# Substitutions in a minibinder against the CRP-like protein Clp

The target was the bacterial CRP-like protein Clp.

Target sequence: MRQIDIGRVLANLPLFQQLRESELTNLAAGTREVGLSKGQILFQKGTPLDGFYVVVHGQIKLAFSSPQGHEKVVSIVGPGQSFGEAVMFMEKPCPVFAQALEDTRLLYIAKQGIFAAIDHDSAFARRMLAGLSMRLHGLIRDVEDYSLHSSTQRVIGFLLQLAGTSAGGPVEFELPASKHIIASRLNLTPETLSRILHGLSELGQIAVKGRRITVLDMARLRQFDELPRPPCAKDG

Starting minibinder: DDDDDDDAFIELLFLLSQLFNNARSPESIRRPLSAARDILRRHGLDDRFDPGSSFLSFLLSLFRFLFRRFFGDDDDAFSFFRRR

Predicted starting complex, target first:
């Protein structure tokens, strides 16, 4: 009933995305399932890992702990996500503890199978490096996009402040200072501020004519969020 | 002092591996990077990093730090991200 397609799960991992099906099948053969109950500790800090884990169902908390009993949560790992591979490759003790936050099913992929493939098949190693390279490229792009989205929320907040609480239709106002000054106040470059204003105009949220801004729909601008989460001021 | 740097290296490597493997949202990027700043501070290494840097600049600085520790000075991983 709960049969896991191990090969399909492994194929979705960043390091394995460029591997051939036969290579994934070989790794799957050395992969075992691990079940955890809610609250169960998978491993403590300092544990040497002879493999790494992928979550199929449930959630794993990874955290540092201190002698005072404080936790610093590093990550909450859910279905399709993995952990432990970096310290497995480096053959170093794991610096975090791992705990199931609910009933959890994991896959454990053996180090021995991966290292044997790397040692005896340079094409396997090159395909893993290709997967690493593609993910690193994607991550840089994702981080850049995140910074722009956060900047967009600061600009929206500023515009809403200027527009006030007018009732009725569209609200028009003039920018109170040059774009250089406004950008400095919002911790943005002038180029980034201009790009955000242009983007909001193209999306029909505002109209920009010189120094005049028209907010076409106040409620719509308040709810504008290119990321699915509530507005937050922690980026300041 | 190499032992303190080794501990920080392993902790930072683990955090960056979680970012590498699992980040899909702003929160999944922010949490590991916040923890990385805390690790640098705890080990007295935060002077090597600009506290006002953007996420991208900080991330690239972490890769450079770990790359030098892991591979020495032979390669520039950041040119790989920027160029072919």
């Amino acid at each position: 009933m709960r049969q896991i397609d191990i090969g399909r799960v492994l194929a979705n991992l960043p390091l394995f995305q460029q591997l051939r099906e036969s290579e994934l099948t070989n790794l799957a053969a050395g992969t075992r399932e691990v079940g955890l109950s809610k609250g169960q500790i998978l491993f403590q800090k300092g544990t040497p890992l002879d493999g790494f884990y992928v979550v199929v169902h449930g959630q794993i908390k990874l955290a540092f702990s201190s002698p005072q009993g404080h936790e610093k949560v590093v990550s909450i790992v859910g279905p399709g996500q993995s952990f432990g591979e970096a310290v497995m490759f480096m053959e170093k003790p794991c610096p975090v503890f791992a705990q199931a936050l609910e009933d959890t099913r994991l896959l454990y992929i053996a180090k021995q199978g991966i290292f044997a493939a790397i040692d005896h098949d340079s094409a396997f190693a090159r395909r893993m490096l290709a997967g690493l390279s593609m993910r690193l490229h994607g991550l840089i792009r994702d981080v850049e996009d995140y910074s722009l989205h956060s900047s967009t929320q600061r600009v929206i907040g500023f515009l809403l402040q200027l527009a006030g609480t007018s009732a009725g239709g569209p609200v028009e106002f003039e920018l109170p200072a040059s774009k250089h000054i406004i950008a400095s106040r919002l911790n943005l470059t002038p180029e980034t501020l201009s790009r955000i204003l242009h983007g909001l105009s193209e999306l029909g949220q505002i109209a920009v004519k010189g120094r005049r801004i028209t907010v076409l729909d106040m409620a719509r601008l308040r709810q504008f969020d290119e990321l699915p989460r509530p507005p937050c001021a922690k980026d300041g | 002092d190499d032992d303190d740097d080794d501990d920080a290296f392993i902790e930072l490597l683990f955090l960056l591996s979680q970012l590498f493997n699992n980040a899909r949202s702003p929160e999944s990027i922010r949490r590991p990077l916040s923890a990385a700043r805390d690790i640098l501070r705890r080990h007295g290494l935060d002077d090597r990093f600009d506290p006002g840097s953007s996420f991208l600049s900080f991330l690239l600085s972490l890769f450079r730090f770990l790359f030098r520790r892991f591979f020495g000075d032979d390669d520039d991983a950041f040119s790989f991200f920027r160029r072919r």

All structures and changes in binding described here were computed, not measured.

## Step 1: L15I+F20I

Both substitutions fell in the binder's first helix. Its L15 rested on target V74, while F20 lay against target L15, L132, R135 and L136 and made a backbone hydrogen bond to R135.

The pair outperformed the start in silico and became the current lead. The binder shifted, bringing I15 onto target F64, and I20 kept only the backbone bond. New hydrogen bonds reached target K72 and Y146, so the benefit may have come from reseating the binder as a whole.

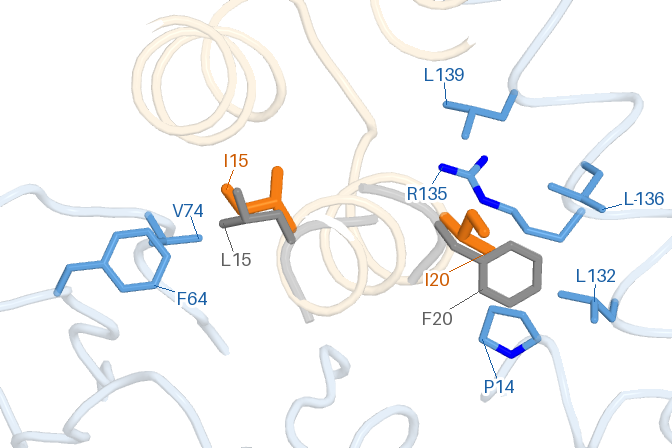
L15I+F20I with old side chains in gray, new ones in orange and target residues, including F64, V74 and R135, in blue. Each close-up shows one of several predicted models, with close polar atoms joined by dashes; the text goes by what most predictions agree on, which may be fewer bonds.

## Step 2: I20Y+P32V

Binder I20 held its backbone bond to target R135, and P32, in the second helix, touched target V74.

This variant came out far behind in the prediction and could not be placed reliably. Tyrosine may have fitted poorly, or removing proline may have reshaped the helix, but there were no dependable contacts to explain the loss.

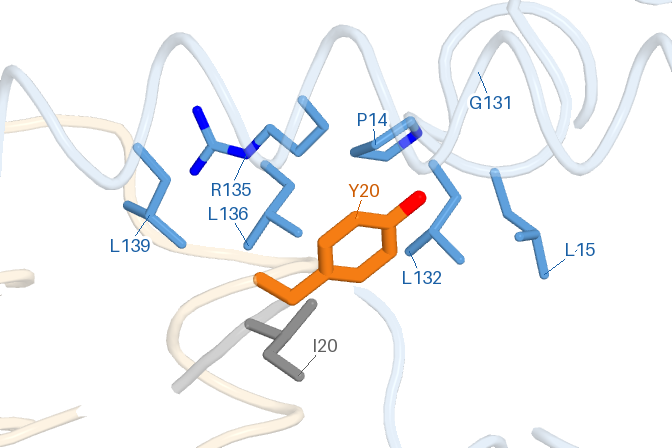
I20Y beside target L132, R135 and L136.

## Step 3: Q18E+S54M

In the first helix, binder Q18 touched target L62 and hydrogen-bonded to S75 and the backbone of S82. The binder's loop residue S54 only grazed target V143.

Together the substitutions were expected to reduce affinity. E18 kept the S75 bond but lost the one to S82, M54 found no lasting partner, and the shifted binder gave up contacts with target Y146. Glutamate lacks glutamine's amide hydrogen-bond donor, which may have mattered here.

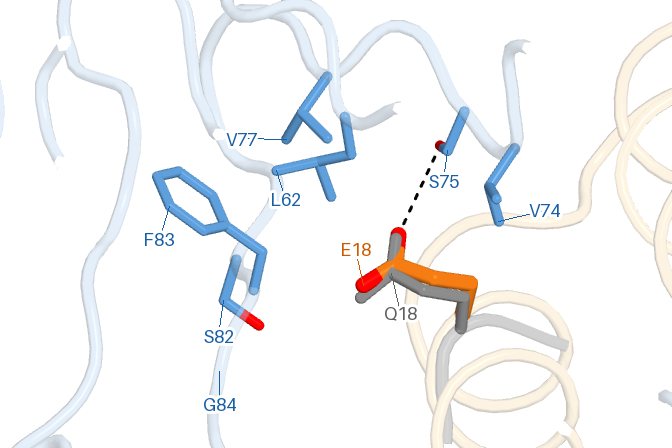
Q18E among target L62, S75 and S82.

## Step 4: I10S+D38Q

The binder's first-helix I10 leaned on target K92 and P95, and its second-helix D38 formed a salt bridge with target K72.

The variant underperformed the current lead in silico. S10 merely brushed target P93 and P95, and Q38 met K72 without a charge to pair with it. Reduced packing, the missing salt bridge or both could have been responsible.

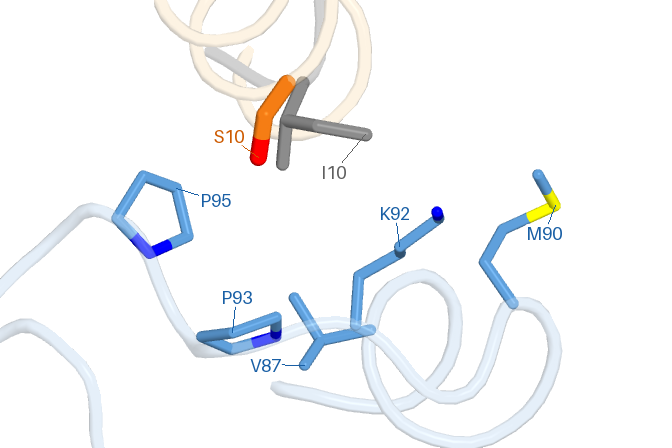
I10S near target K92, P93 and P95.

## Step 5: N21M+A35L

Binder N21, late in the first helix, hydrogen-bonded to target E85. In the second helix, A35 sat against target K72 and V74.

The pair was predicted to be tolerated without a gain, and the current lead stayed. M21 traded the hydrogen bond for packing against target P14, L15 and E85, while L35 kept alanine's partners. The binder shifted, and gains and losses elsewhere may have cancelled.

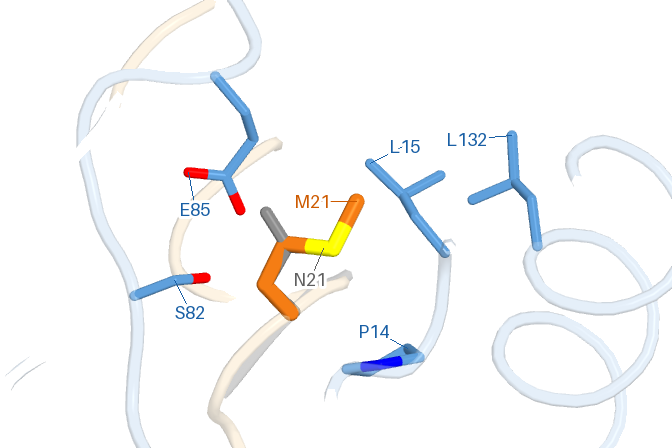
N21M with target P14, L15 and E85.

## Step 6: F14S

Binder F14 projected from the first helix into a patch formed by target L62, C94, P95 and V96.

Serine was predicted to be severely damaging, and no trustworthy binding arrangement emerged. A small polar side chain probably could not replace the ring on this hydrophobic surface.

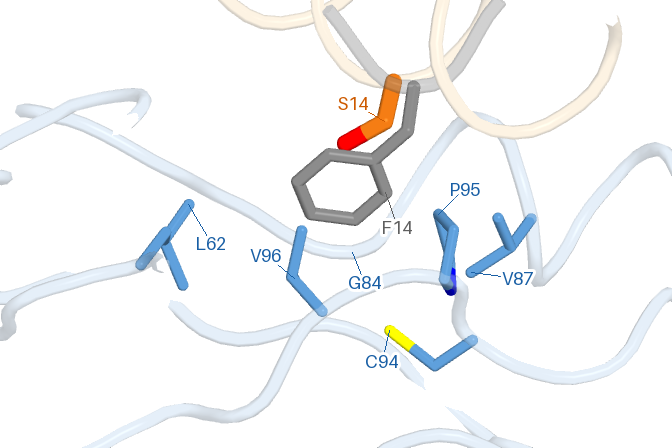
F14S facing target L62, C94, P95 and V96.

## Step 7: L13Y

One position earlier in the same helix, binder L13 lay against target M90.

The tyrosine variant fell far behind in the prediction, with its position on the target left uncertain. A rigid ring tipped with a hydroxyl may have been too bulky or too polar for leucine's place.

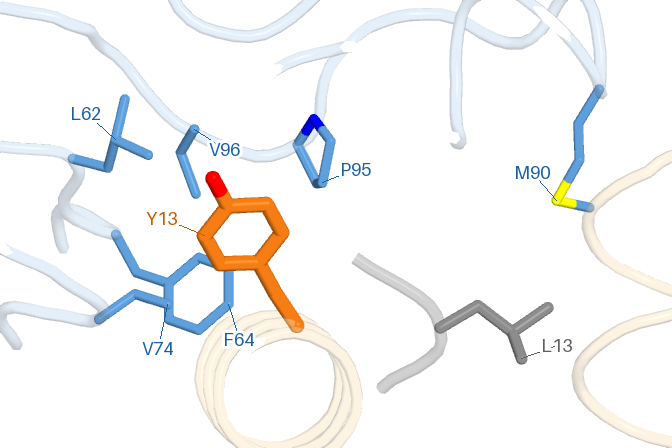
L13Y laid onto the earlier design's pose, near target M90 and P95.

## Step 8: F81L

F81, in the binder's fourth helix, had no consistent contact with the target.

Predicted binding was essentially unchanged, and the substitution was not kept. Leucine did not engage the target either, as would be expected outside the interface.

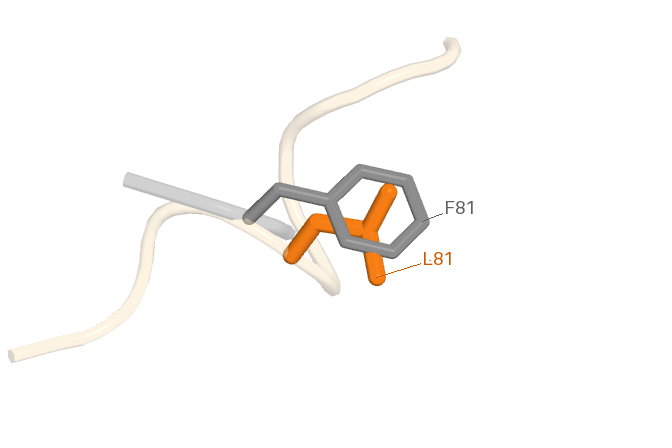
F81L with the old binder laid onto the new pose and no target residue close enough to draw.

## Step 9: N21M

N21M returned alone, again replacing the binder asparagine that hydrogen-bonded to target E85.

It was expected to enhance affinity and joined the current lead. Methionine reached target P14 and L15 while still touching E85, suggesting that nonpolar packing was worth more here than the hydrogen bond. In step 5, the accompanying A35L had apparently masked this benefit.

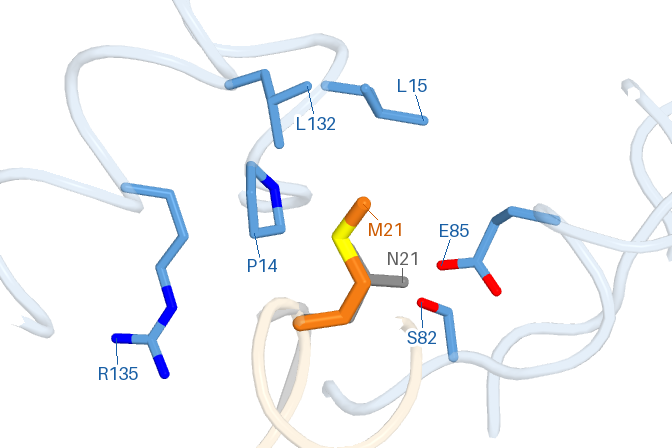
N21M beside target P14, L15, E85 and R135.

## Step 10: F55D

F55, in the binder's third helix, rested on target L139 and V143.

Aspartate came out ahead in the prediction and was carried forward. D55 only skimmed target V143 and Y146, but binder I29 gained contact with V143, binder I15 reached target V74, and binder L19 made a backbone hydrogen bond to target R135. Removing the ring may have let other residues settle, since aspartate's own contacts did not explain the gain.

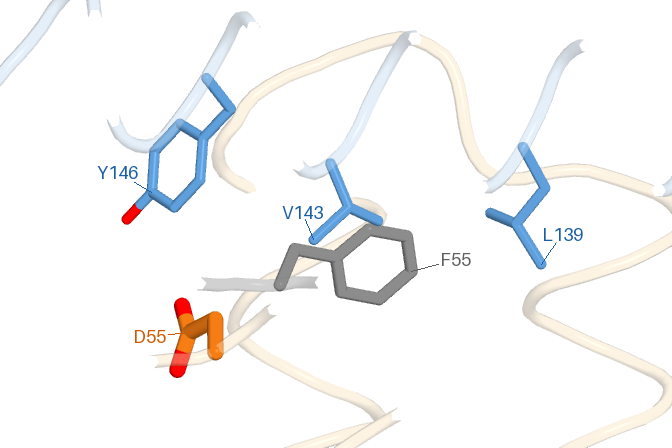
F55D near target L139, V143 and Y146.

## Step 11: D47G+L59F

The binder's loop residue D47 had no regular target partner, whereas L59, in its third helix, touched target L139 and V143.

The variant drew level with the current lead in silico and was set aside. G47 remained unengaged. F59 added target I140, but binder F63 lost target L136, possibly an even exchange.

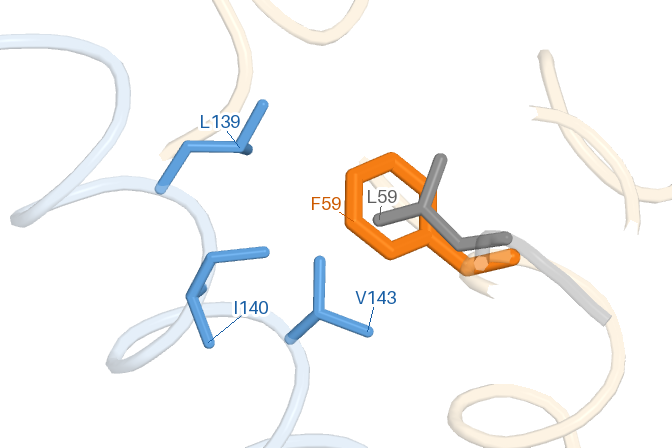
L59F alongside target L139, I140 and V143.

## Step 12: A35L

Binder A35, lying against target K72 and V74, was now changed on its own.

Leucine was predicted to be tolerated but no better, so it was not adopted. It touched the same target residues, while contacts elsewhere came and went, including the loss of binder S34's hydrogen bond to K72. The extra bulk seemed only to redistribute contacts.

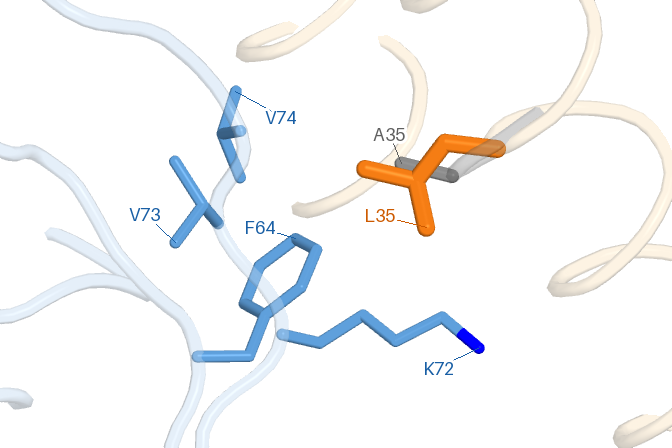
A35L next to target K72 and V74.

## Step 13: E11F+S34D

In the first helix, binder E11 lay across target F64 and P95. In the second, S34 hydrogen-bonded to target K72.

Expected affinity hardly moved, leaving the current lead in place. F11 added target V96, but D34 lost the hydrogen bond and formed no salt bridge, and binder I15 left F64. A gain at one site might have offset a loss at the other.

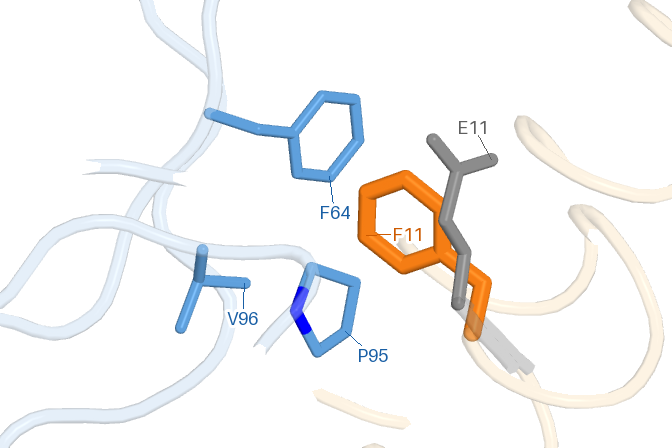
E11F with target F64, P95 and V96.

## Step 14: F81L

F81L was repeated on the updated lead, where binder F81 still lacked a lasting target contact.

The prediction was again neutral, and phenylalanine stayed. L81 was equally uninvolved, which probably explained the indifference.

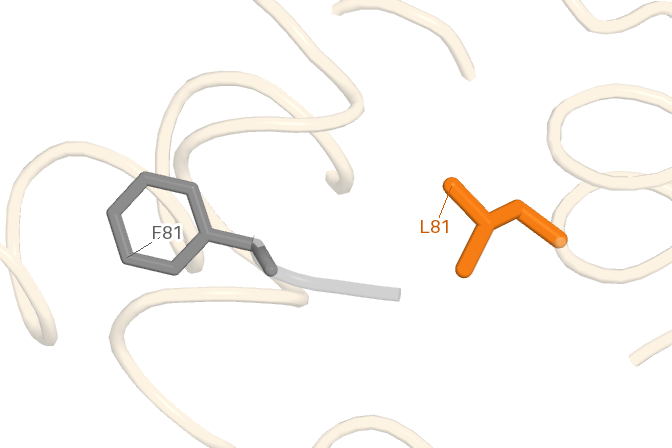
F81L with the old binder overlaid on the new pose and no target residue within drawing range.

## Step 15: F14Y+L59V

Binder F14 occupied the patch of target L62, C94, P95 and V96, and binder L59 spanned target L139 and V143.

The combination was predicted to be damaging. Y14 kept its partners and added target V87, while the shorter V59 lost L139. Burying a hydroxyl could have been costly, as could the thinner packing at position 59, but neither was tested alone.

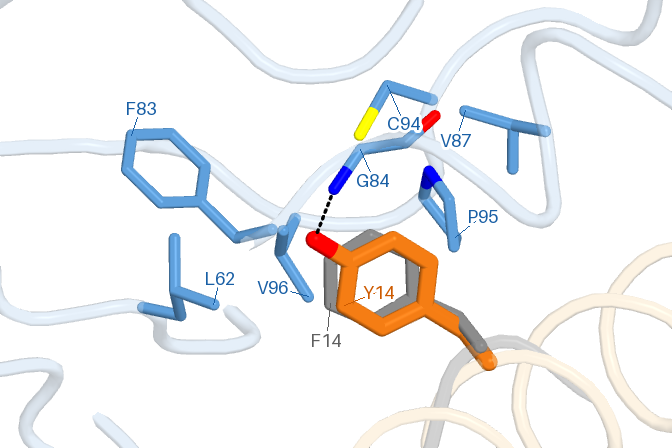
F14Y among target L62, V87, C94, P95 and V96.

## Step 16: E11L+A35L

Binder E11 still lay over target F64 and P95, and binder A35 against target K72 and V74.

The two leucines outperformed the current lead in silico and were both kept. L11 retained glutamate's partners, L35 touched only V74, and binder F70 and F71 met target M90.

Because A35L alone had been neutral on this lead, E11L appeared to make the difference, by itself or in concert with it. Leucine plausibly suited the nonpolar surface better than a charged side chain did. Phenylalanine in step 13 may have fitted less well or been offset by S34D.

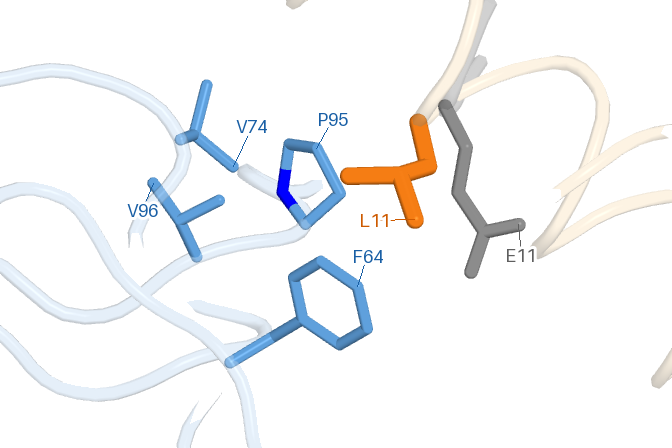
E11L beside target F64 and P95.

## The final design

The best design came from step 16 and carried E11L+L15I+F20I+N21M+A35L+F55D. It came out far ahead of the start in the prediction, with a confidently modelled interface.

Final sequence: DDDDDDDAFILLLFILSQLIMNARSPESIRRPLSLARDILRRHGLDDRFDPGSSDLSFLLSLFRFLFRRFFGDDDDAFSFFRRR

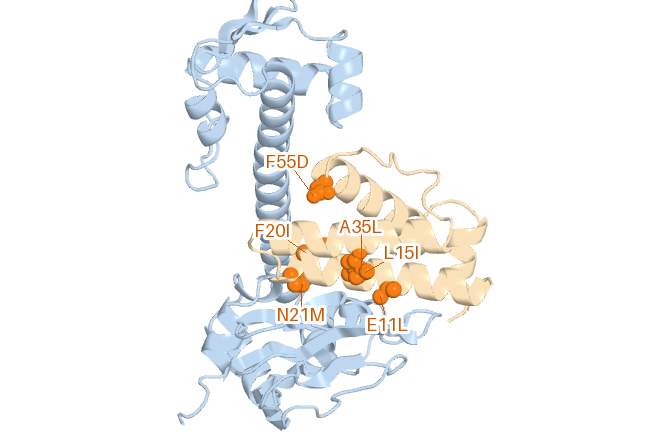
The final complex, with the target pale blue, the binder pale orange and side chains that differ from the start as orange spheres.

## What Clp wants from a binder

The predictions favored a largely hydrophobic first helix at the heart of the interface. Binder F14 covered the target patch around L62, P95 and V96, binder L13 met target M90, and binder I10 lay on target K92 and P95. Methionine was preferred at binder position 21, facing target P14 and L15. Leucine at 11 and isoleucines at 15 and 20 were also favored, though only tested in pairs.

Among the polar contacts, binder Q18 and N22 hydrogen-bonded to the backbone of target S82. Beyond the first helix, binder P26, I29 and L56 supplied nonpolar packing along the target helix bearing V143 and Y146, where binder position 55 did better with aspartate than with phenylalanine.

The clearest things to avoid were serine at binder position 14, tyrosine at 13 and the pair I20Y+P32V. Predicted affinity also fell with Q18E+S54M, I10S+D38Q and F14Y+L59V. Added bulk was no dependable route to a gain: the predictions favored nonpolar side chains sized to their patch of the target.